Side-chain swaps in a nanobody against a DUF1499 protein

The surface covered by this nanobody lies on a DUF1499 domain-containing protein from Hyphomonadaceae. It consists of one face of a helix, the loop that follows it and an exposed strand, with a tryptophan from another loop nearby. All structures and binding outcomes described here came from computation, and none was measured.

Target sequence: MLNMSLKTVALCCASSLLLMACATTPAPAGDWLSFATLEPGLPTNRALACDPDICLAADASRPTATYDVSAKAVAAALLKLEPSADFRTEANGDIRARYVDTTAILRFRDDVDVLIRPVTDTSAKVAIYSRSRVGLSDLGKNGARIEALEKDLVTEFAG

Starting nanobody: EVQLVESGGGLVQPGRSLTLSCAASGFTFDDSLMGWYRQAPGKQRELVAAIWLTFAYYADSVKGRFTISRDNAKNSIYLQMNSLRPEDTALYYCAKQRDSGNDVRFTGPYDYWGQGTQVTVSS

Folding the sequences together gives this model.
Amino acid sequence: MLNMSLKTVALCCASSLLLMACATTPAPAGDWLSFATLEPGLPTNRALACDPDICLAADASRPTATYDVSAKAVAAALLKLEPSADFRTEANGDIRARYVDTTAILRFRDDVDVLIRPVTDTSAKVAIYSRSRVGLSDLGKNGARIEALEKDLVTEFAG
Amino acid sequence: EVQLVESGGGLVQPGRSLTLSCAASGFTFDDSLMGWYRQAPGKQRELVAAIWLTFAYYADSVKGRFTISRDNAKNSIYLQMNSLRPEDTALYYCAKQRDSGNDVRFTGPYDYWGQGTQVTVSS
Repeated sequence: MLNMSLKTVALCCASSLLLMACATTPAPAGDWLSFATLEPGLPTNRALACDPDICLAADASRPTATYDVSAKAVAAALLKLEPSADFRTEANGDIRARYVDTTAILRFRDDVDVLIRPVTDTSAKVAIYSRSRVGLSDLGKNGARIEALEKDLVTEFAG
Repeated sequence: EVQLVESGGGLVQPGRSLTLSCAASGFTFDDSLMGWYRQAPGKQRELVAAIWLTFAYYADSVKGRFTISRDNAKNSIYLQMNSLRPEDTALYYCAKQRDSGNDVRFTGPYDYWGQGTQVTVSS
């Protein structure tokens, strides 16, 4: 629905005030990433934390992080850390999030997708895919972002 | 048609509490993302708190003092405001995002707004 209209609008973003939301807001749009079918390609400007039961088509550079809190608690912590993220709940109990991380100086935009899977009522694991929209190399930035997010989540759980 | 009606504003002394209510009608309430904005004179509207399903967002300036809640049987959301400060003085708006399936973004944009209820914190 919304994303078909945005494909058409993207042609005109640079030249029309009628499209100001498209031109000024760094927002994820379109279909949600499928971790199951994900094929990341070259790792020079992206990083993936995932397990084989979530990412069926990809070799991840690192496993999911596992937390001794519920999937809902992980999602609440992520909401606090990234208030501008989109969230979705899935019928199988997974909680999805996505956001754009923009560097302050260069205004480069990296897309981050998160899948939070309940393991038990009090534990969850977290897959993360972070990738740059442009550039040949991210100089390790996307991998560092995954590590930073994992540490920030631990900090939120400790209170 | 979507209607959002705020109530519960008033004049209170610093350190006191108020509860704002927003009665909603004209849409499927239970899975809607709703929130509270406030606007002080000369400033832009700012998001104070938002609620979707069981998840709540709070602005840093109100964490620990304000609590958003919802009652699906009454089609209402509430903002419990404790330990009020003069800087909480503002016109408080109930707001709702348009329905977009099961996708939400707490920080906006919000599409439907009430008329607002004034909260004034003054000695």

Residues are numbered sequentially along each chain, without an antibody numbering scheme. In the starting model, the binder's CDR2 laid Trp52 against target Thr89, Phe55 against the helix and Tyr57 against Pro83. CDR3 followed the target strand, where binder Val104 made a backbone-to-backbone hydrogen bond with Phe87 and binder Arg105 formed a salt bridge with Asp86. Each round made one swap in the best design so far.

The first round tried N102T in CDR3, and the result was a large predicted loss. Binder Asn102 had rested against target Arg88 and hydrogen-bonded to the backbone of Thr89, whereas the variant could not be placed reliably on the target. Threonine is shorter and branches close to the backbone, so it may have both missed that bond and strained the loop.

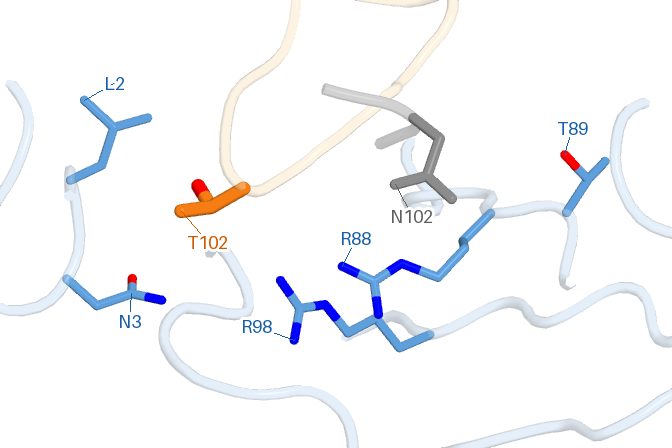
N102T is overlaid on the earlier pose near target Arg88 and Thr89, with the old side chain gray, the new one orange and target residues blue. Dashes in these pictures mark polar contacts in a single prediction; the description keeps to bonds found in a majority of the models.

The neighboring swap D103L was predicted to diminish binding. Binder Asp103 had lain against target Trp32, hydrogen-bonded to it and formed a salt bridge with Arg88. Leucine still touched Trp32 and also met Asp86, but this packing apparently did not repay the loss of two polar interactions.

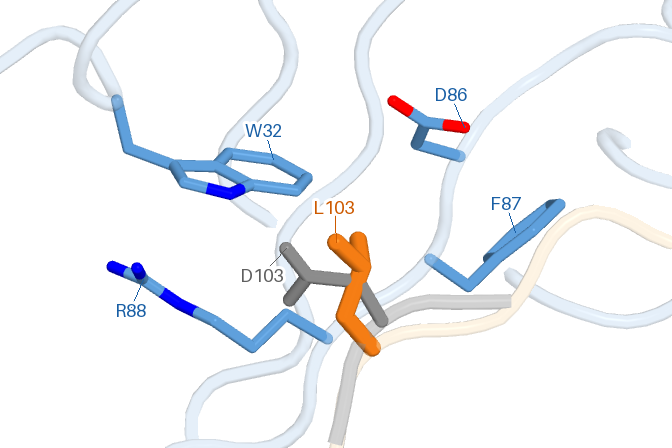
D103L is shown among target Trp32, Asp86, Phe87 and Arg88.

In round three, Y57F in CDR2 underperformed badly in silico. Binder Tyr57 had leaned on target Pro83, and without its hydroxyl no dependable binding pose emerged. Phenylalanine keeps the ring and no hydrogen bond had been seen for the hydroxyl, so the contacts did not explain the loss.

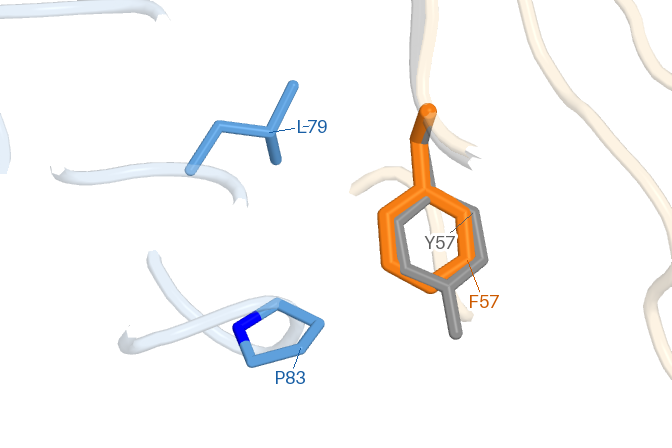
Y57F is overlaid on the earlier pose beside target Leu79 and Pro83.

The F55R variant was expected to be a much weaker binder. Binder Phe55 had covered Lys72 and Ala75 on the target helix, and with arginine the binder's placement became uncertain. A positive charge probably suited neither the nearby lysine nor the small nonpolar alanine.

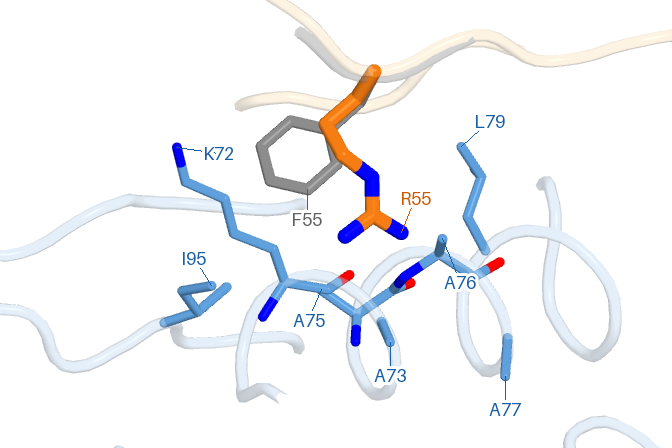
F55R is overlaid on the earlier pose by target helix residues including Lys72, Ala75, Ala76 and Leu79.

At the same position, F55W was expected to hurt severely. Again no trustworthy pose replaced the phenylalanine's fit against the helix. Because tryptophan is uncharged and aromatic, the two swaps together suggested that size and shape mattered here, beyond any effect of charge.

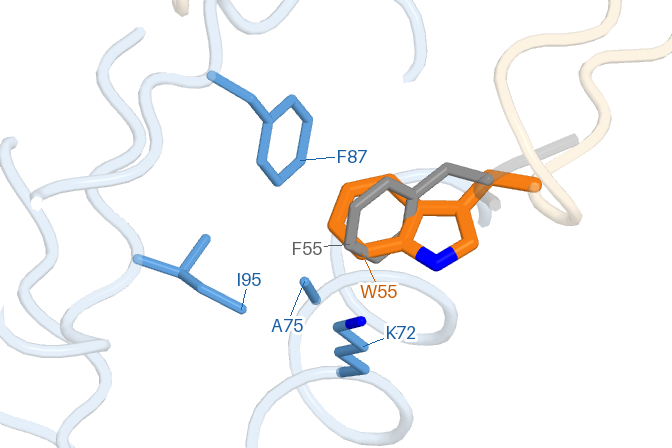
F55W is shown with target Lys72, Ala75, Phe87 and Ile95.

Round six returned to CDR3 with N102Y, which was predicted to diminish binding sharply. The asparagine's contacts with target Arg88 and Thr89 gave way to an unsettled complex. There may have been too little room for a large ring so close to the strand.

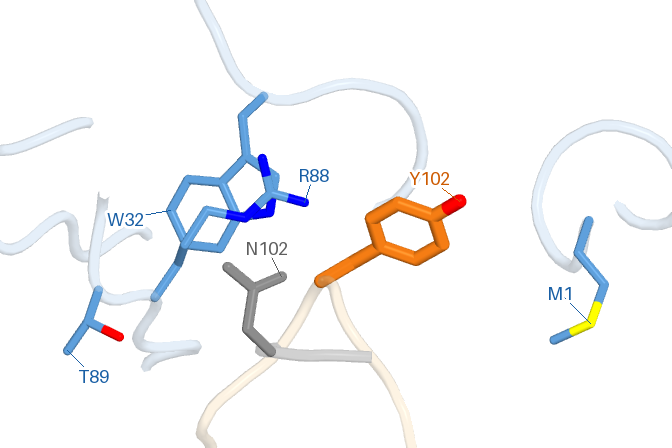
N102Y is overlaid on the earlier pose near target Trp32, Arg88 and Thr89.

Next came F106L, a heavy predicted loss. Binder Phe106 had spanned target Leu79 on the helix and Phe87 on the strand, while the leucine variant found no convincing position. Leucine is also hydrophobic, so the reach and flat face of the ring were probably what counted.

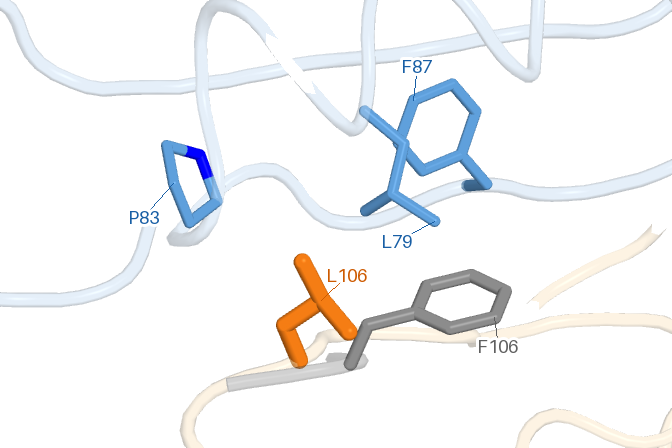
F106L is shown with target Leu79, Pro83 and Phe87.

With W52Y in CDR2, the design underperformed by a wide margin in silico. Binder Trp52 had pressed against target Thr89, and the variant's pose was unreliable. The smaller tyrosine ring may have covered too little of the strand.

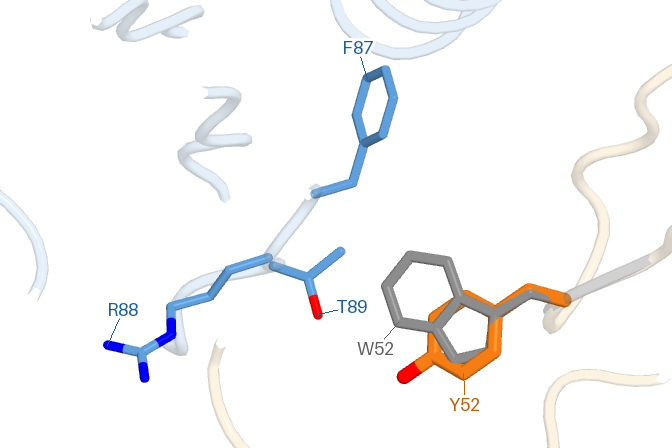
W52Y is overlaid on the earlier pose beside target Phe87, Arg88 and Thr89.

In round nine, N102S was expected to hurt greatly, leaving the starting nanobody as the best design so far. No clear pose remained to show contacts with target Arg88 or Thr89. Serine is small, so bulk alone could not account for the losses at this position; it may have been too short to make the asparagine's hydrogen bond.

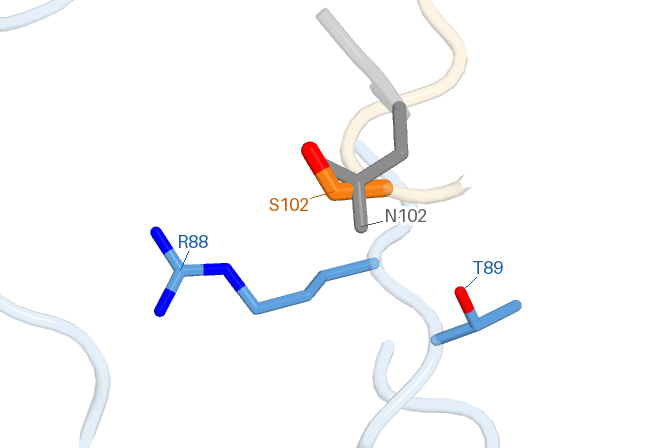
N102S is shown next to target Arg88 and Thr89.

Round ten tried N102G, which was predicted to boost binding and was carried forward. Glycine gave up the hydrogen bond to target Thr89 and only grazed Phe87 and Arg88. However, binder Gly101 gained a backbone hydrogen bond to target Arg88, and binder Asp103 gained a salt bridge with target Arg98. Glycine, and to a lesser degree asparagine, adopts backbone angles that are costly for threonine, tyrosine and serine. A loop that needed such a turn would fit all four swaps, although this remains an inference.

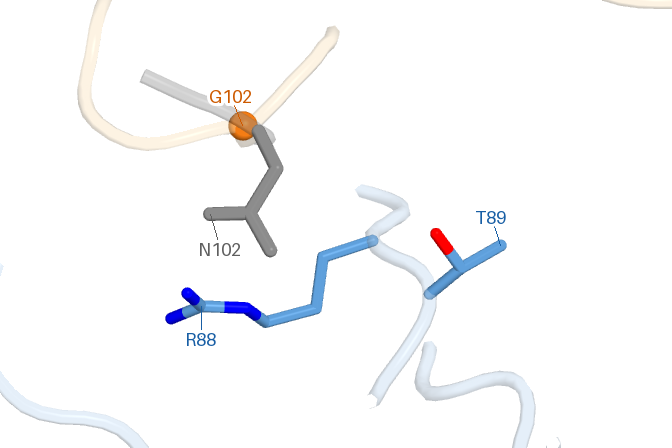
N102G is shown next to target Arg88 and Thr89.

Adding A56L in CDR2 brought a predicted gain, and the best design so far now held both swaps. Alanine and leucine alike made only marginal contact with target Leu79, so the contacts offered no explanation. Leucine might have supported the loop between binder Phe55 and Tyr57.

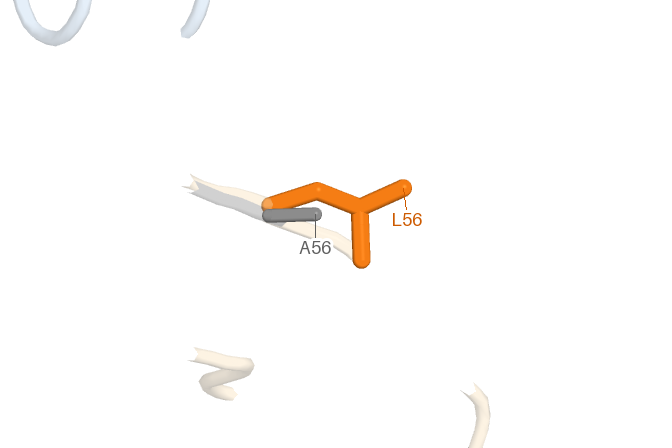
A56L is shown with no target residue close enough to be drawn.

On this background, W52E was expected to give a far weaker binder. Binder Trp52 by then lay across target Phe87, Arg88 and Thr89, and the glutamate variant could not be positioned with any certainty. An acid might have paired with Arg88, but this result and the tyrosine swap both pointed to a need for the broad indole ring.

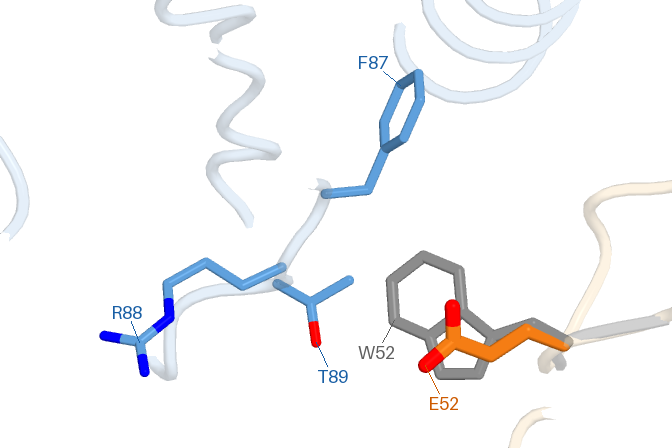
W52E is overlaid on the earlier pose beside target Phe87, Arg88 and Thr89.

In round thirteen, D103W outperformed the best design so far in silico and was kept. The aspartate's hydrogen bond to target Trp32 and salt bridges with Arg88 and Arg98 disappeared, as did the bond from binder Gly101 to target Arg88. In exchange, tryptophan packed against target Trp32, Asp86 and Arg88. Exposed salt bridges often contribute little because water competes for the charges, while an indole can lie against both aromatic and arginine side chains. That wider contact may explain why tryptophan repaid the loss when leucine, tried on the starting design, had not.

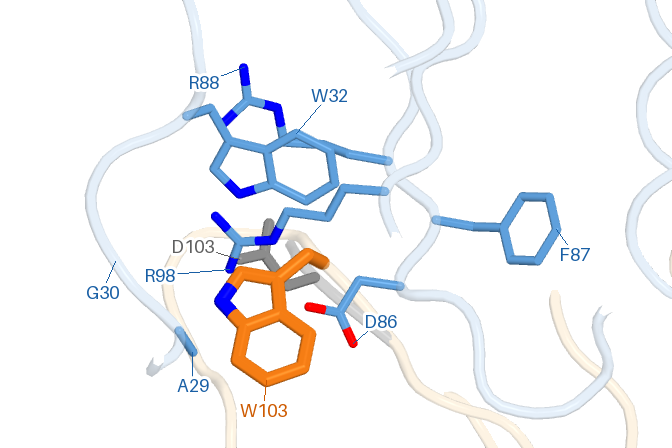
D103W is shown among target residues including Trp32, Asp86, Arg88 and Arg98.

The CDR3 swap S100R left predicted binding essentially unchanged and was not retained. Binder Ser100 had made no lasting contact, whereas arginine formed a salt bridge with target Asp86, and the bond from binder Gly101 to target Arg88 returned. Asp86 already had a partner in binder Arg105, which may be why a second added so little.

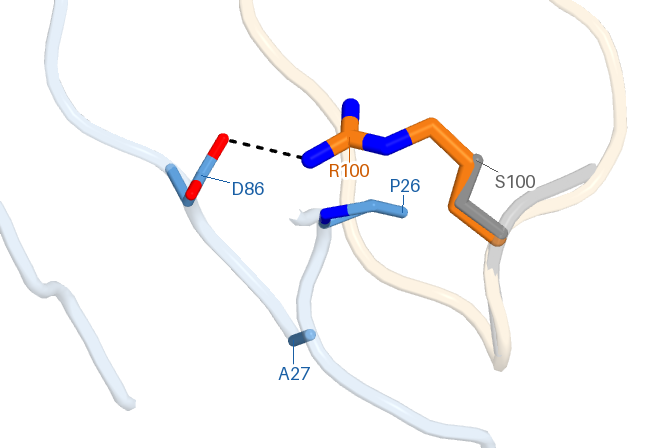
S100R is shown near target Pro26, Ala27 and Asp86, with the old binder overlaid on the new pose.

A steep predicted loss followed T107W. Binder Thr107 had fitted against Pro83 and Ser84 in the target loop, and tryptophan merely brushed them. The larger side chain probably could not settle into the space that threonine had occupied.

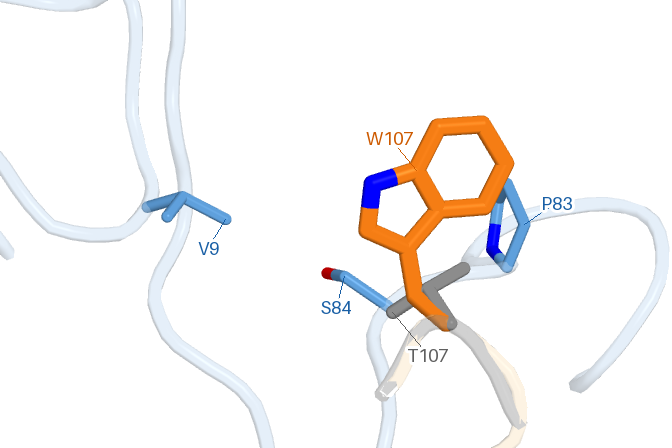
T107W is shown with target Val9, Pro83 and Ser84.

In CDR1, D31S made no appreciable difference in silico and was set aside. Neither aspartate nor serine touched the target consistently, as would be expected of a position outside the interface.

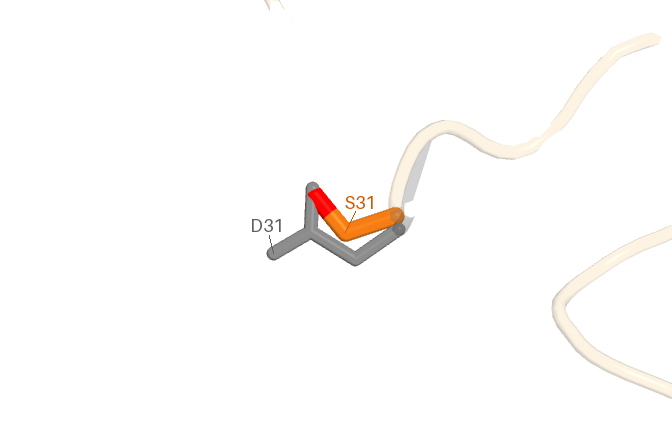
D31S is shown with no target residue near enough to appear.

The best design overall combined A56L, N102G and D103W. It was expected to be a much stronger binder than the starting nanobody, and its interface was modelled with confidence.

Final nanobody: EVQLVESGGGLVQPGRSLTLSCAASGFTFDDSLMGWYRQAPGKQRELVAAIWLTFLYYADSVKGRFTISRDNAKNSIYLQMNSLRPEDTALYYCAKQRDSGGWVRFTGPYDYWGQGTQVTVSS

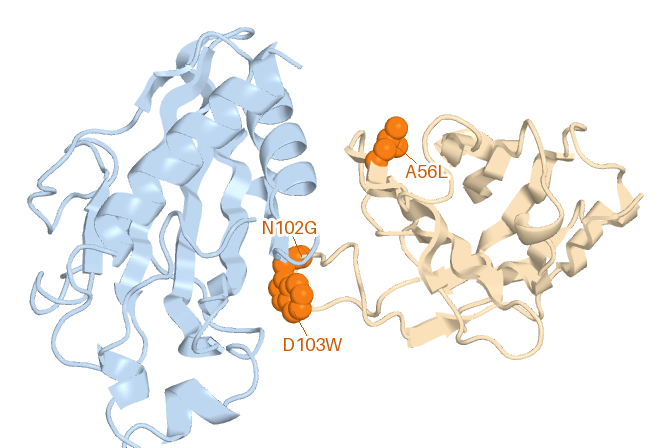
The whole final complex is shown with the target pale blue, the binder pale orange and the side chains that differ from the start as orange spheres.

Against this target, the predictions favored a largely aromatic binder surface. In CDR2, that meant Trp52 over target Phe87, Arg88 and Thr89, Phe55 on the helix at Lys72, Ala75 and Ala76, and Tyr57 on Pro83, with leucine preferred to alanine at binder position 56. In CDR3, it meant glycine at 102, Trp103 against target Trp32, Asp86 and Arg88, Phe106 across Leu79 and Phe87, and a compact Thr107 by Pro83 and Ser84. The backbone bond from binder Val104 to target Phe87 and the salt bridge from binder Arg105 to target Asp86 persisted, although neither position was varied.

The predictions argued against charged replacements at binder positions 52 and 55, and even against the conservative swaps tried at 52, 55, 57 and 106. They also disfavored threonine, tyrosine or serine at 102, leucine at 103 and a bulky ring at 107. An extra salt bridge brought no predicted benefit, which suggests that close fit and a suitable loop shape mattered more on this surface than added charge pairs.